Computed Effects of Variable-Domain Mutations in an Antibody Fv Directed at a Helix-Turn-Helix Protein

The target is a DNA-binding helix-turn-helix protein from the Terrabacteria group, and the binder is an antibody Fv with a heavy (HC) and a light (LC) variable chain, each numbered sequentially.

Target sequence: MDYRTYKMKTFAEKPEVRAEYEQLGPQYEAICAAIESRKAAGLTQKQLAEKMGTAQANISRFENGNSNPSLEFLQKMAACMGKTLHVSFE

Starting binder: VH: EVHLLESGGNLVQPGGSLRLSCAASGFTRFTPGMSWVRQAPGKGLEWVSGVDPPGYLTDYADAVKGRFTITRDNSKNTLYLQMNSLRAEDTAIYYCAKHNLLLPEPLFDSWGQGTLVTVSS VL: DIQMTQSPSSLSASVGDRVTITCQASQDISHDLAWYQQKPGKAPELRIYDADNLHTGVPSRFSGSGSGTDFTFTISSLQPEDIATYYCQQYKYFPATFGPGTKVDIK

A model of the two together, with the target as the first chain:
Amino acid sequence: MDYRTYKMKTFAEKPEVRAEYEQLGPQYEAICAAIESRKAAGLTQKQLAEKMGTAQANISRFENGNSNPSLEFLQKMAACMGKTLHVSFE
Amino acid sequence: EVHLLESGGNLVQPGGSLRLSCAASGFTRFTPGMSWVRQAPGKGLEWVSGVDPPGYLTDYADAVKGRFTITRDNSKNTLYLQMNSLRAEDTAIYYCAKHNLLLPEPLFDSWGQGTLVTVSS
Amino acid sequence: DIQMTQSPSSLSASVGDRVTITCQASQDISHDLAWYQQKPGKAPELRIYDADNLHTGVPSRFSGSGSGTDFTFTISSLQPEDIATYYCQQYKYFPATFGPGTKVDIK
């Protein structure tokens, strides 16, 4: 079983674990979604950076939680992975 | 930046118990997953056990399942490994290793210096 | 479990030589491969992740390539401080597994 599938199965089976991860906030959620989308697209950080026209270090700092990216950065990242960025306030 | 320091390694007889600790500092805003990785003398690296950021999800290598228990105390930034029913083949340096915070996969981007566990009569 | 193999098991080279180490996975692991450097008496250190990405602070003489089952780690110009054992590791499938290591020495 790959680790990504294991994590998704665990969230489905243990809502208390999901709740703990959700309390980390929208930055954590965005980073995790971006990593999962990049890996699903079969892209390395370097390959994604090339598609975005940016340095690989910028992807690395974002994915490691060491930067707070602009909405423009996230929108471009989503587009380069064939995704659309949606934002909502609830 | 990230600093990991293991302790608790000792000489113990077969069937004995030990508890290892790993004191952590320098985590950013997100608490990471953690693992224990061991290395027998003159041998390669072997993953032993891992725990997720909250401490609810634990995993074990088959060789230690049922004998070892991983726990963490996030209020103290400390990782533990309780080792019971120790065997000679458990003799190794035990490393505390930090997962890359935001990958689900156990990529180890920081390591402690290790603590030596010796199991012999 | 995913078996990882490495070649060669050891090598000796001169300062300035190009050094190449290979790693093979028993199943397709995509790009989920790391390379660690372990200097004698020290803990391992991450050098390459995602098969081809240099970890922060790693000298540019180190590089990685490959995907699927076949991976390569290269030191373009070997330096004395590069004496170490190098391990590959897959992190796609549970449980994470390491290669047996490649010992690199200076002649």

All structures and binding effects described here are computed; none has been measured.

The first mutant combines HC P54R and Y56F in CDR-H2 with HC L102V and P106S in CDR-H3. Against the starting design, which is the first running best, it likely loses on binding. HC Pro54 packs on target Glu20 and Tyr21; Arg54 forms a salt bridge with Glu20 and reaches Leu24. Phe56 keeps the contacts of Tyr56 with Val17 and Glu20, and Val102 keeps Tyr28 and Ile31 but loses Asn64. Ser106 loses the packing of Pro106 on Tyr3, and HC Arg29 loses its hydrogen bond to Gln27. The small, polar Ser106 may be part of the cost, but the four mutations cannot be separated. The starting design is retained.

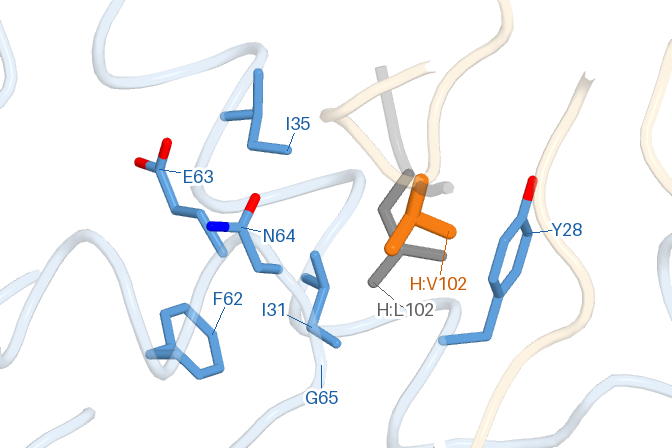
HC L102V in close-up, with the old side chain in gray, the new one in orange and target residues, including Tyr28, Ile31 and Asn64, in blue. Each close-up shows one of several predicted models, with close polar atoms joined by dashes; the text goes by what most predictions agree on, which may be fewer bonds.

The next mutant carries HC F30T, in CDR-H1. Taken alone, this variant is predicted to bind the target about as tightly as the running best. HC Phe30 packs on target Gln27, Tyr28 and Gly65, whereas Thr30 only grazes Asn64 and Gly65. Nearby, HC Thr28 gains a hydrogen bond to Asn66 and HC Arg29 packs on Asn66 and Ser67, while Arg29 gives up its hydrogen bond to Gln27. The new polar contacts possibly offset the lost aromatic packing. The mutation is not carried forward.

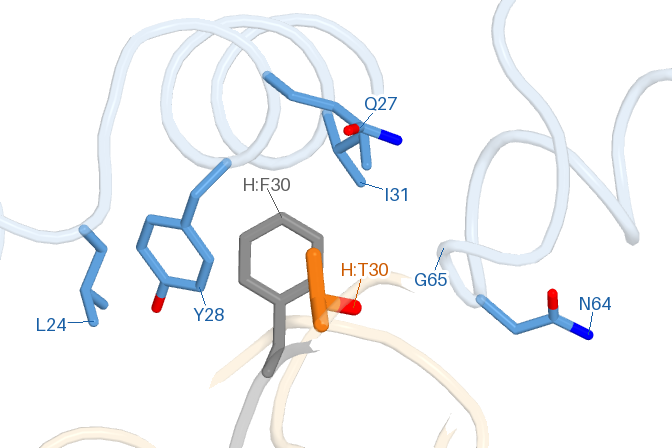
HC F30T in close-up, with target Gln27, Tyr28, Asn64 and Gly65 among the residues drawn.

HC L103S changes a CDR-H3 residue that packs on target Ile35. Carrying it, the binder is predicted to bind better than the running best. Ser103 still packs on Ile35. Elsewhere, HC Thr28 gains a hydrogen bond to Asn66, and HC Pro53 moves its packing from Tyr21 to Tyr28, while HC Leu57 loses Val17 and LC Asp52 loses Thr44. These contacts do not clearly account for the gain; perhaps a small polar side chain is simply enough here. Ser103 is carried forward in the new running best.

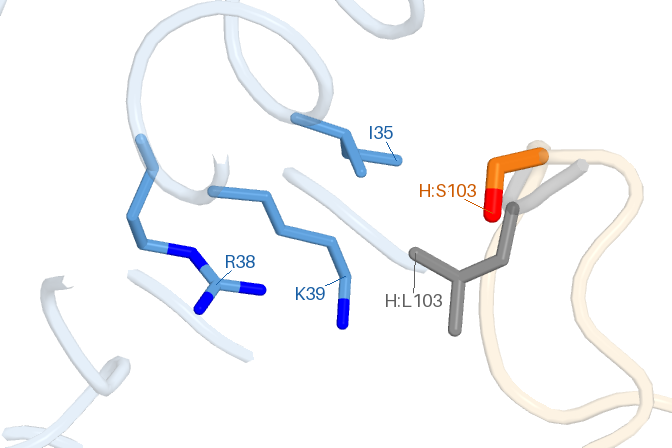
HC L103S in close-up, with target Ile35, Arg38 and Lys39.

Another mutant joins HC P53R in CDR-H2 to LC Y49T in the framework and LC Y93M and P95S in CDR-L3. Effect on affinity, as predicted for the set: none expected. HC Arg53 packs on target Leu24 where Pro53 packs on Tyr28. LC Thr49 loses everything Tyr49 provides, namely hydrogen bonds to Gln45, Gln56 and Ser60 and packing on Gln45. Met93 keeps Met1 and Asp2, and Ser95 loses only a marginal touch on Tyr3. LC Asp50 also loses its salt bridge with Arg38, but HC Asp52 gains a hydrogen bond to Tyr3, which may compensate in part. None of the four is kept.

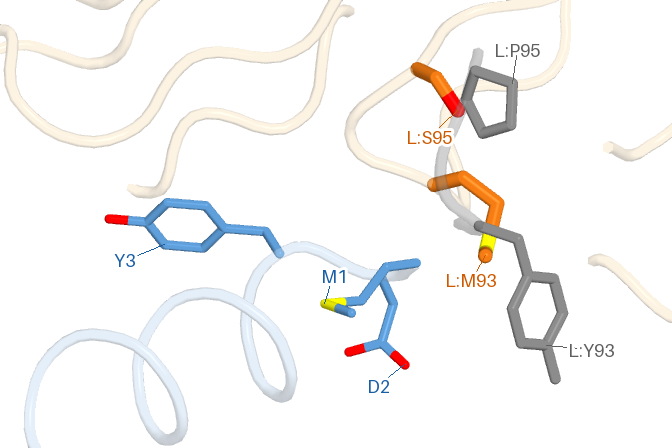
LC Y93M and P95S in close-up, with target Met1, Asp2 and Tyr3.

A further mutant combines HC F30S in CDR-H1 with HC N100D, L101F and P104T in CDR-H3. Against the running best, it likely loses on binding by a wide margin. HC Phe30 packs on target Gln27, Tyr28, Ile31 and Gly65; Ser30 has no lasting contact. Asp100 loses a faint touch on Asn64, Phe101 loses the packing of Leu101 on Ile35, and Thr104 keeps Lys7 but not Tyr3. HC Leu102 also loses its backbone hydrogen bond with Glu63. A broad loss of apolar packing is a plausible reason, though no single mutation can be blamed. The running best is unchanged.

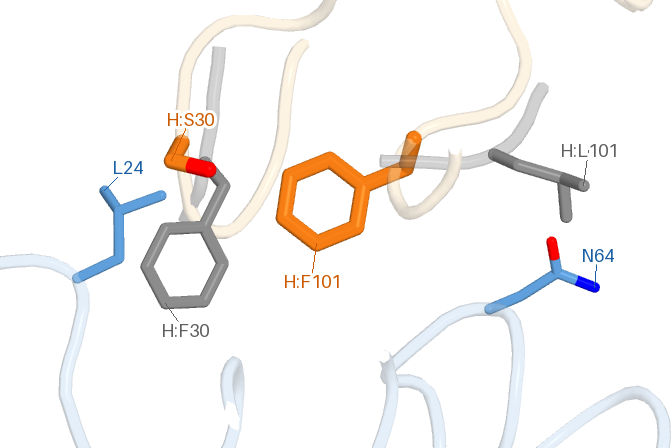
HC L101F and F30S in close-up, with the old binder laid onto the new pose and target Leu24 and Asn64 drawn.

HC T28A alters a CDR-H1 residue that hydrogen-bonds to and packs on target Asn66. Taken alone, the variant is predicted to bind about as tightly as the running best. Ala28 still packs on Asn66 but cannot make the side-chain hydrogen bond. That bond therefore seems to contribute little in the model. The mutation is not adopted.

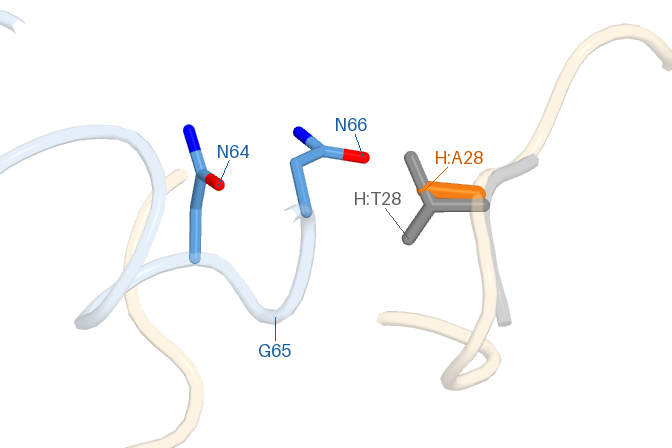
HC T28A in close-up, with target Asn64, Gly65 and Asn66.

LC H31F places a phenylalanine in CDR-L1, where His31 packs on target Thr44. Carrying it, the binder is predicted to bind worse than the running best. Phe31 in fact touches more of the target loop, packing on Gly42, Leu43 and Thr44. LC Asp50 gains a salt bridge with Lys39 but loses its hydrogen bond to the backbone of Gln45, and HC Pro53 loses Tyr28. The bulkier apolar ring may disturb its neighbors more than its added contact repays. His31 stays.

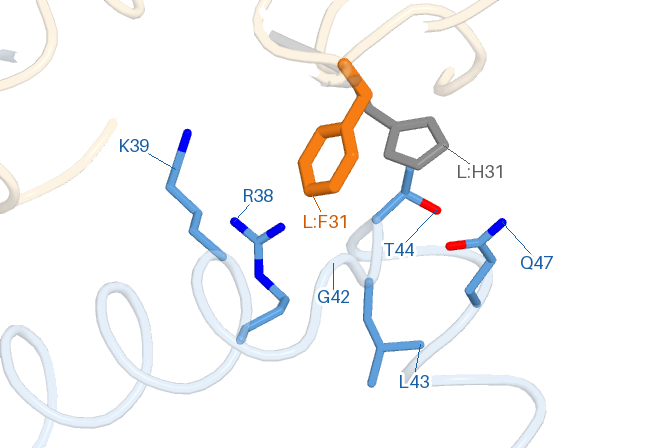
LC H31F in close-up, with target Gly42, Leu43 and Thr44 among the residues drawn.

One mutant brings together HC F30Y (CDR-H1), LC D32E (CDR-L1), LC D52P (CDR-L2) and LC Y91E (CDR-L3). Predicted effect on affinity: strongly detrimental. HC Tyr30 gains a hydrogen bond to target Gln27 and keeps Tyr28, but loses Ile31 and Gly65. LC Glu32 keeps the salt bridge with Lys39 and adds one with Arg4. LC Pro52 still brushes Thr44 but leaves Lys46, and Glu91 stays at the margin of Tyr3 and Lys39, as Tyr91 does. HC Ser103 loses Ile35, and HC Thr28 loses Asn66. The added salt bridges evidently do not rescue the mutant, and the contacts do not show which mutation does the harm. All four are dropped.

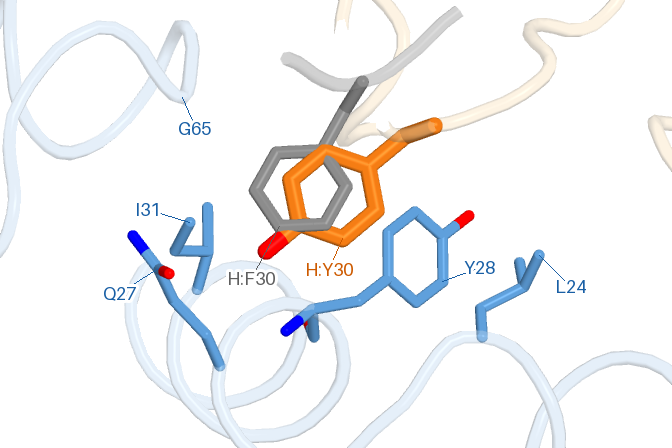
HC F30Y in close-up, with target Gln27, Tyr28, Ile31 and Gly65 among the residues drawn.

Another mutant carries HC T58S in CDR-H2, HC D109E in CDR-H3, LC D50M in CDR-L2 and LC F94W in CDR-L3. Against the running best, it likely loses on binding, and heavily. HC Ser58 keeps the backbone hydrogen bond to target Tyr6, and residue 109 has no lasting contact in either form. LC Asp50 forms a salt bridge with Arg38 and a hydrogen bond to the backbone of Gln45; Met50 only packs on Arg38, Thr44 and Gln45. LC Trp94 loses the backbone hydrogen bond with Met1 and firm packing on Tyr3. Methionine has no charge to offer Arg38, which may explain part of the loss. The running best stands.

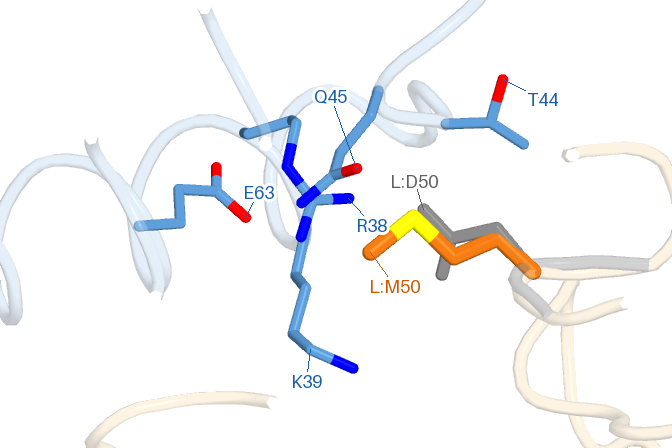
LC D50M in close-up, with target Arg38, Thr44 and Gln45 among the residues drawn.

HC L57D exchanges an apolar CDR-H2 side chain for an acidic one. Taken alone, the variant is predicted to bind the target less tightly than the running best. Leu57 packs on target Lys7, Thr10 and Tyr21, and Asp57 keeps only Thr10. HC Asp59 gains a hydrogen bond to Tyr6 and HC Glu105 a salt bridge with Arg4, but the hydrogen bonds of HC Thr28 to Asn66 and of the HC Leu102 backbone with Glu63 disappear. The shorter side chain probably covers too little of the target surface. Leu57 is retained.

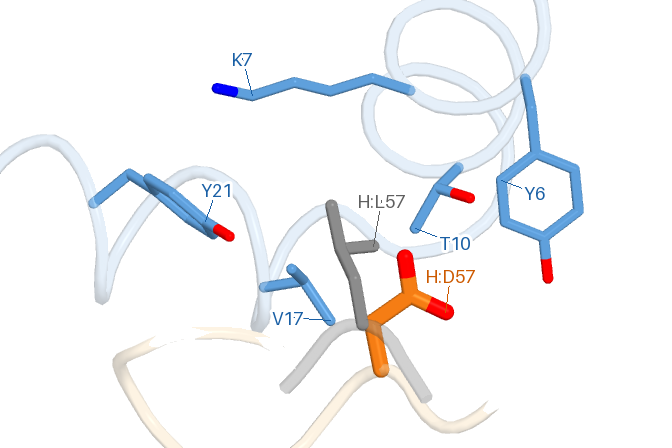
HC L57D in close-up, with target Lys7, Thr10 and Tyr21 among the residues drawn.

LC Y91L replaces a CDR-L3 tyrosine that lightly touches target Tyr3 and Lys39. Carrying it, the binder is predicted to bind worse than the running best. Leu91 keeps the light touch on Tyr3 and loses Lys39. LC Ala96 gains packing on Tyr3 and HC Asp59 a hydrogen bond to Tyr6, so the contacts explain the result poorly; the loss of an aromatic ring beside Lys39 is one possibility. Tyr91 remains.

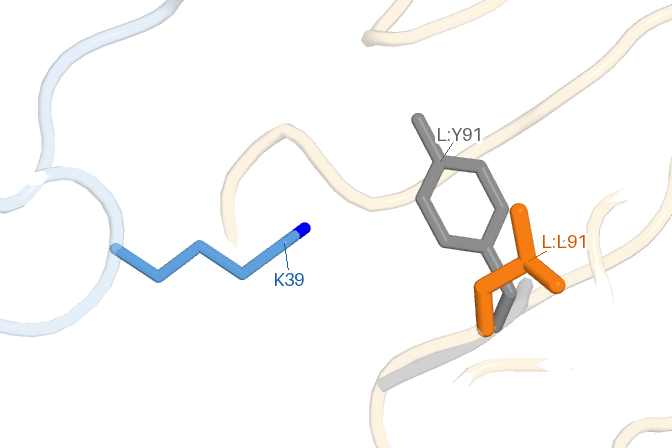
LC Y91L in close-up, with target Lys39.

LC N53S shortens a CDR-L2 side chain that packs on target Gln56. Predicted effect on affinity: beneficial. Ser53 leaves Gln56 and hydrogen-bonds to the backbone of Lys46. Beside it, LC Asp52 gains a hydrogen bond to and packing on Thr44, while HC Pro53 loses Tyr28. A small polar side chain seems to suit this backbone contact. Ser53 joins HC Ser103 in the new running best.

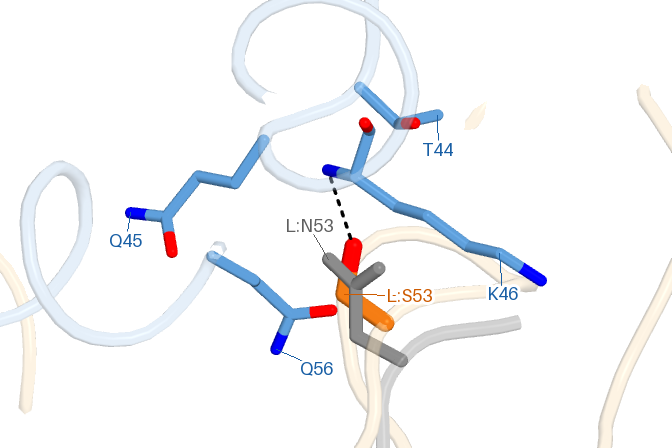
LC N53S in close-up, with target Thr44, Gln45, Lys46 and Gln56.

LC D50H returns to the CDR-L2 aspartate, now as a single mutation to histidine. Against the running best, it likely loses on binding by a large margin. His50 keeps a hydrogen bond to target Arg38 and packing on Thr44, but the salt bridge with Arg38 and the hydrogen bond to the backbone of Gln45 are gone. New contacts from HC Asn100 to Asn64 and HC Glu105 to Lys39 do not make up for this. Histidine lacks the negative charge that aspartate offers to Arg38, a likely reason. Asp50 stays.

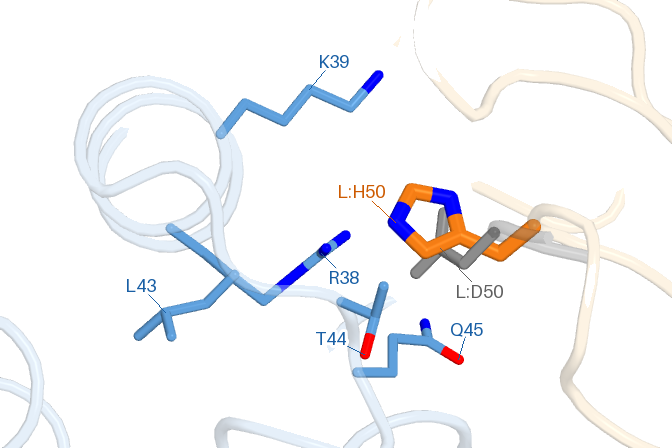
LC D50H in close-up, with target Arg38, Thr44 and Gln45 among the residues drawn.

LC Y49W tests a second replacement of the framework tyrosine. Taken alone, the variant is predicted to bind the target less tightly than the running best. Trp49 still packs on target Gln45 but loses the hydrogen bonds of Tyr49 to Gln45 and Gln56. HC Thr28 also loses its hydrogen bond to Asn66. The missing tyrosine hydroxyl is a reasonable explanation. Tyr49 is kept.

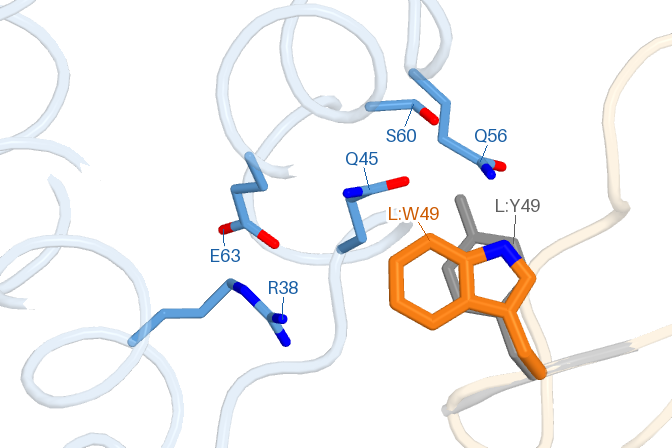
LC Y49W in close-up, with target Gln45, Gln56 and Ser60 among the residues drawn.

A mutant with four HC mutations carries P54L, Y56H and L57K in CDR-H2 and L101N in CDR-H3. Carrying them, the binder is predicted to bind better than the running best. Leu54 packs on target Glu20 as well as Tyr21, and its backbone hydrogen-bonds to Tyr21. His56 keeps Val17 and Glu20 and adds a hydrogen bond to Glu20. Lys57 trades Val17 for Tyr6 while keeping Thr10, and Asn101 packs on Ile35. The closer engagement of acidic Glu20 may help, but the gain belongs to the set. All four are carried forward.

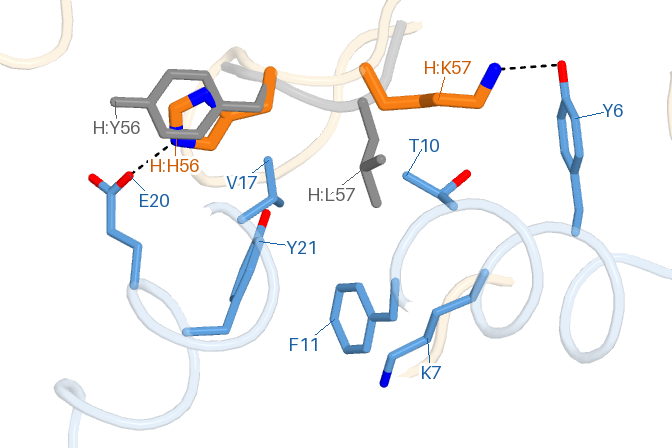
HC L57K and Y56H in close-up, with target Tyr6, Thr10, Val17 and Glu20 among the residues drawn.

The following mutant carries four mutations in CDR-H3: HC N100A, L102V, P104Y and F108L. Predicted effect on affinity: beneficial. Ala100 remains at the margin of target Asn64, and residue 108 has no lasting contact before or after. Val102 keeps Tyr28 and Ile31, adds Asn64, and makes backbone hydrogen bonds to Tyr28 and with Glu63. Tyr104 keeps Tyr3 but leaves Arg4 and Lys7. HC Asp52 gains a hydrogen bond to Tyr3, and HC Leu54 reaches Leu24. The added backbone hydrogen bonds may contribute, although no mutation is isolated. All four enter the new running best.

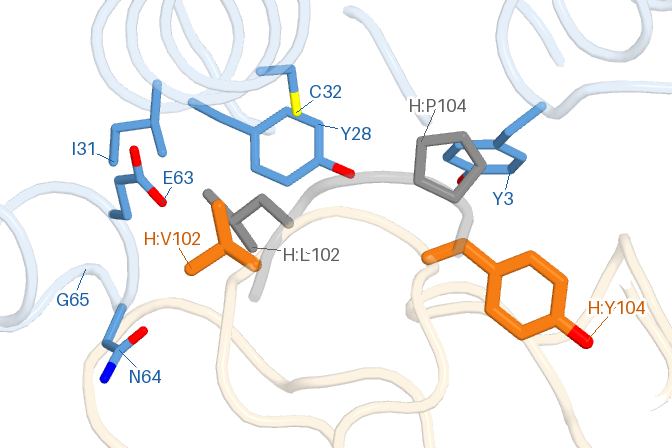
HC L102V and P104Y in close-up, with target Tyr3, Tyr28, Ile31, Glu63 and Asn64 among the residues drawn.

Another mutant combines HC T28V (CDR-H1), HC L54I (CDR-H2), HC Y104L (CDR-H3) and LC Y91E (CDR-L3). Against the running best, it likely loses on binding by a wide margin. Val28 stays at the margin of target Gly65 and Asn66, Ile54 keeps Glu20, Tyr21 and Leu24, and Leu104 packs on Tyr3 and Lys7. LC Glu91 exchanges a faint touch on Lys39 for one on Tyr3. The clearer losses lie elsewhere: the hydrogen bonds of HC Arg29 to Gln27 and of HC Asp52 to Tyr3. Those polar losses may matter, but their cause cannot be assigned. None of the four is adopted.

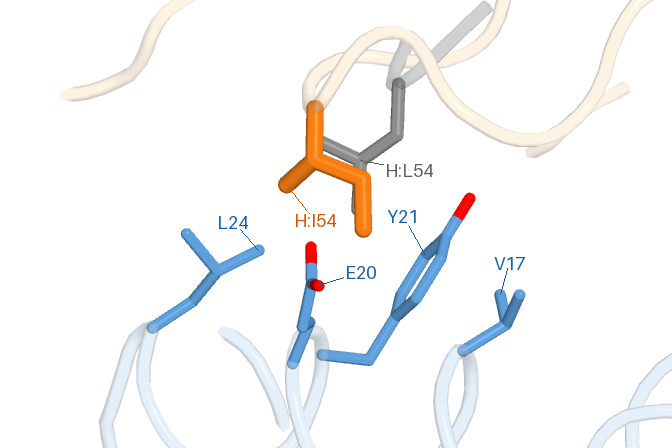
HC L54I in close-up, with target Val17, Glu20, Tyr21 and Leu24.

The overall best is therefore the binder carrying HC P54L, Y56H, L57K, N100A, L101N, L102V, L103S, P104Y and F108L together with LC N53S. It is predicted to bind far better than the starting design.

Final binder: VH: EVHLLESGGNLVQPGGSLRLSCAASGFTRFTPGMSWVRQAPGKGLEWVSGVDPLGHKTDYADAVKGRFTITRDNSKNTLYLQMNSLRAEDTAIYYCAKHANVSYEPLLDSWGQGTLVTVSS VL: DIQMTQSPSSLSASVGDRVTITCQASQDISHDLAWYQQKPGKAPELRIYDADSLHTGVPSRFSGSGSGTDFTFTISSLQPEDIATYYCQQYKYFPATFGPGTKVDIK

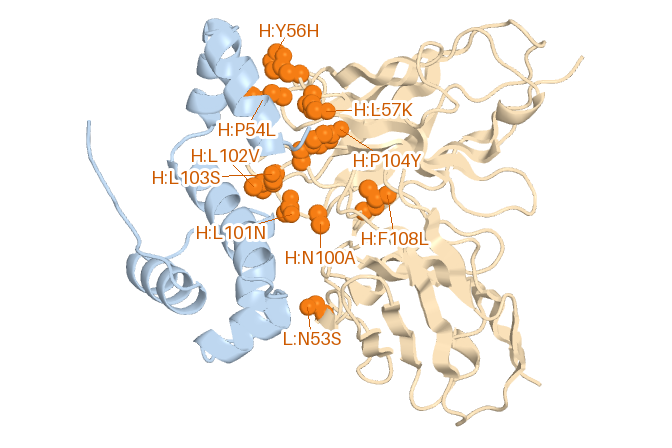
The whole final complex, with the target in pale blue, the binder in pale orange and the side chains that differ from the start as orange spheres.

Taken together, the predictions favor a binder that meets the basic patch of this target with acid. LC Asp50, facing target Arg38, is the clearest case: histidine alone is predicted to be far worse, and methionine appears in a mutant that fares equally badly. LC Asp32 and HC Glu105 both pair with Lys39 in the final model, though neither is tested alone. Next to them, the predictions favor tyrosine at LC 49, which hydrogen-bonds to Gln45 and Gln56, and serine at LC 53, near the backbone of Lys46. They also favor keeping LC His31 over phenylalanine and LC Tyr91 over leucine; glutamate at 91 occurs only in two mutants that do much worse, each with other mutations.

On the heavy chain, small polar Ser103 is favored opposite Ile35. HC 57 should not be aspartate; lysine is accepted there as part of a favorable set. That set also supports leucine at HC 54, against Glu20, Tyr21 and Leu24, and histidine at HC 56, beside Glu20. Valine at HC 102 is less certain, since it appears in one losing and one winning combination, and tyrosine at HC 104, against Tyr3, is supported only in company. HC Phe30 offers aromatic packing on Gln27 and Tyr28, yet threonine is predicted to do about as well, and HC Thr28 tolerates alanine. What the predictions advise against most firmly is removing the negative charge at LC 50; added contact or a new salt bridge elsewhere does not reliably repay a loss.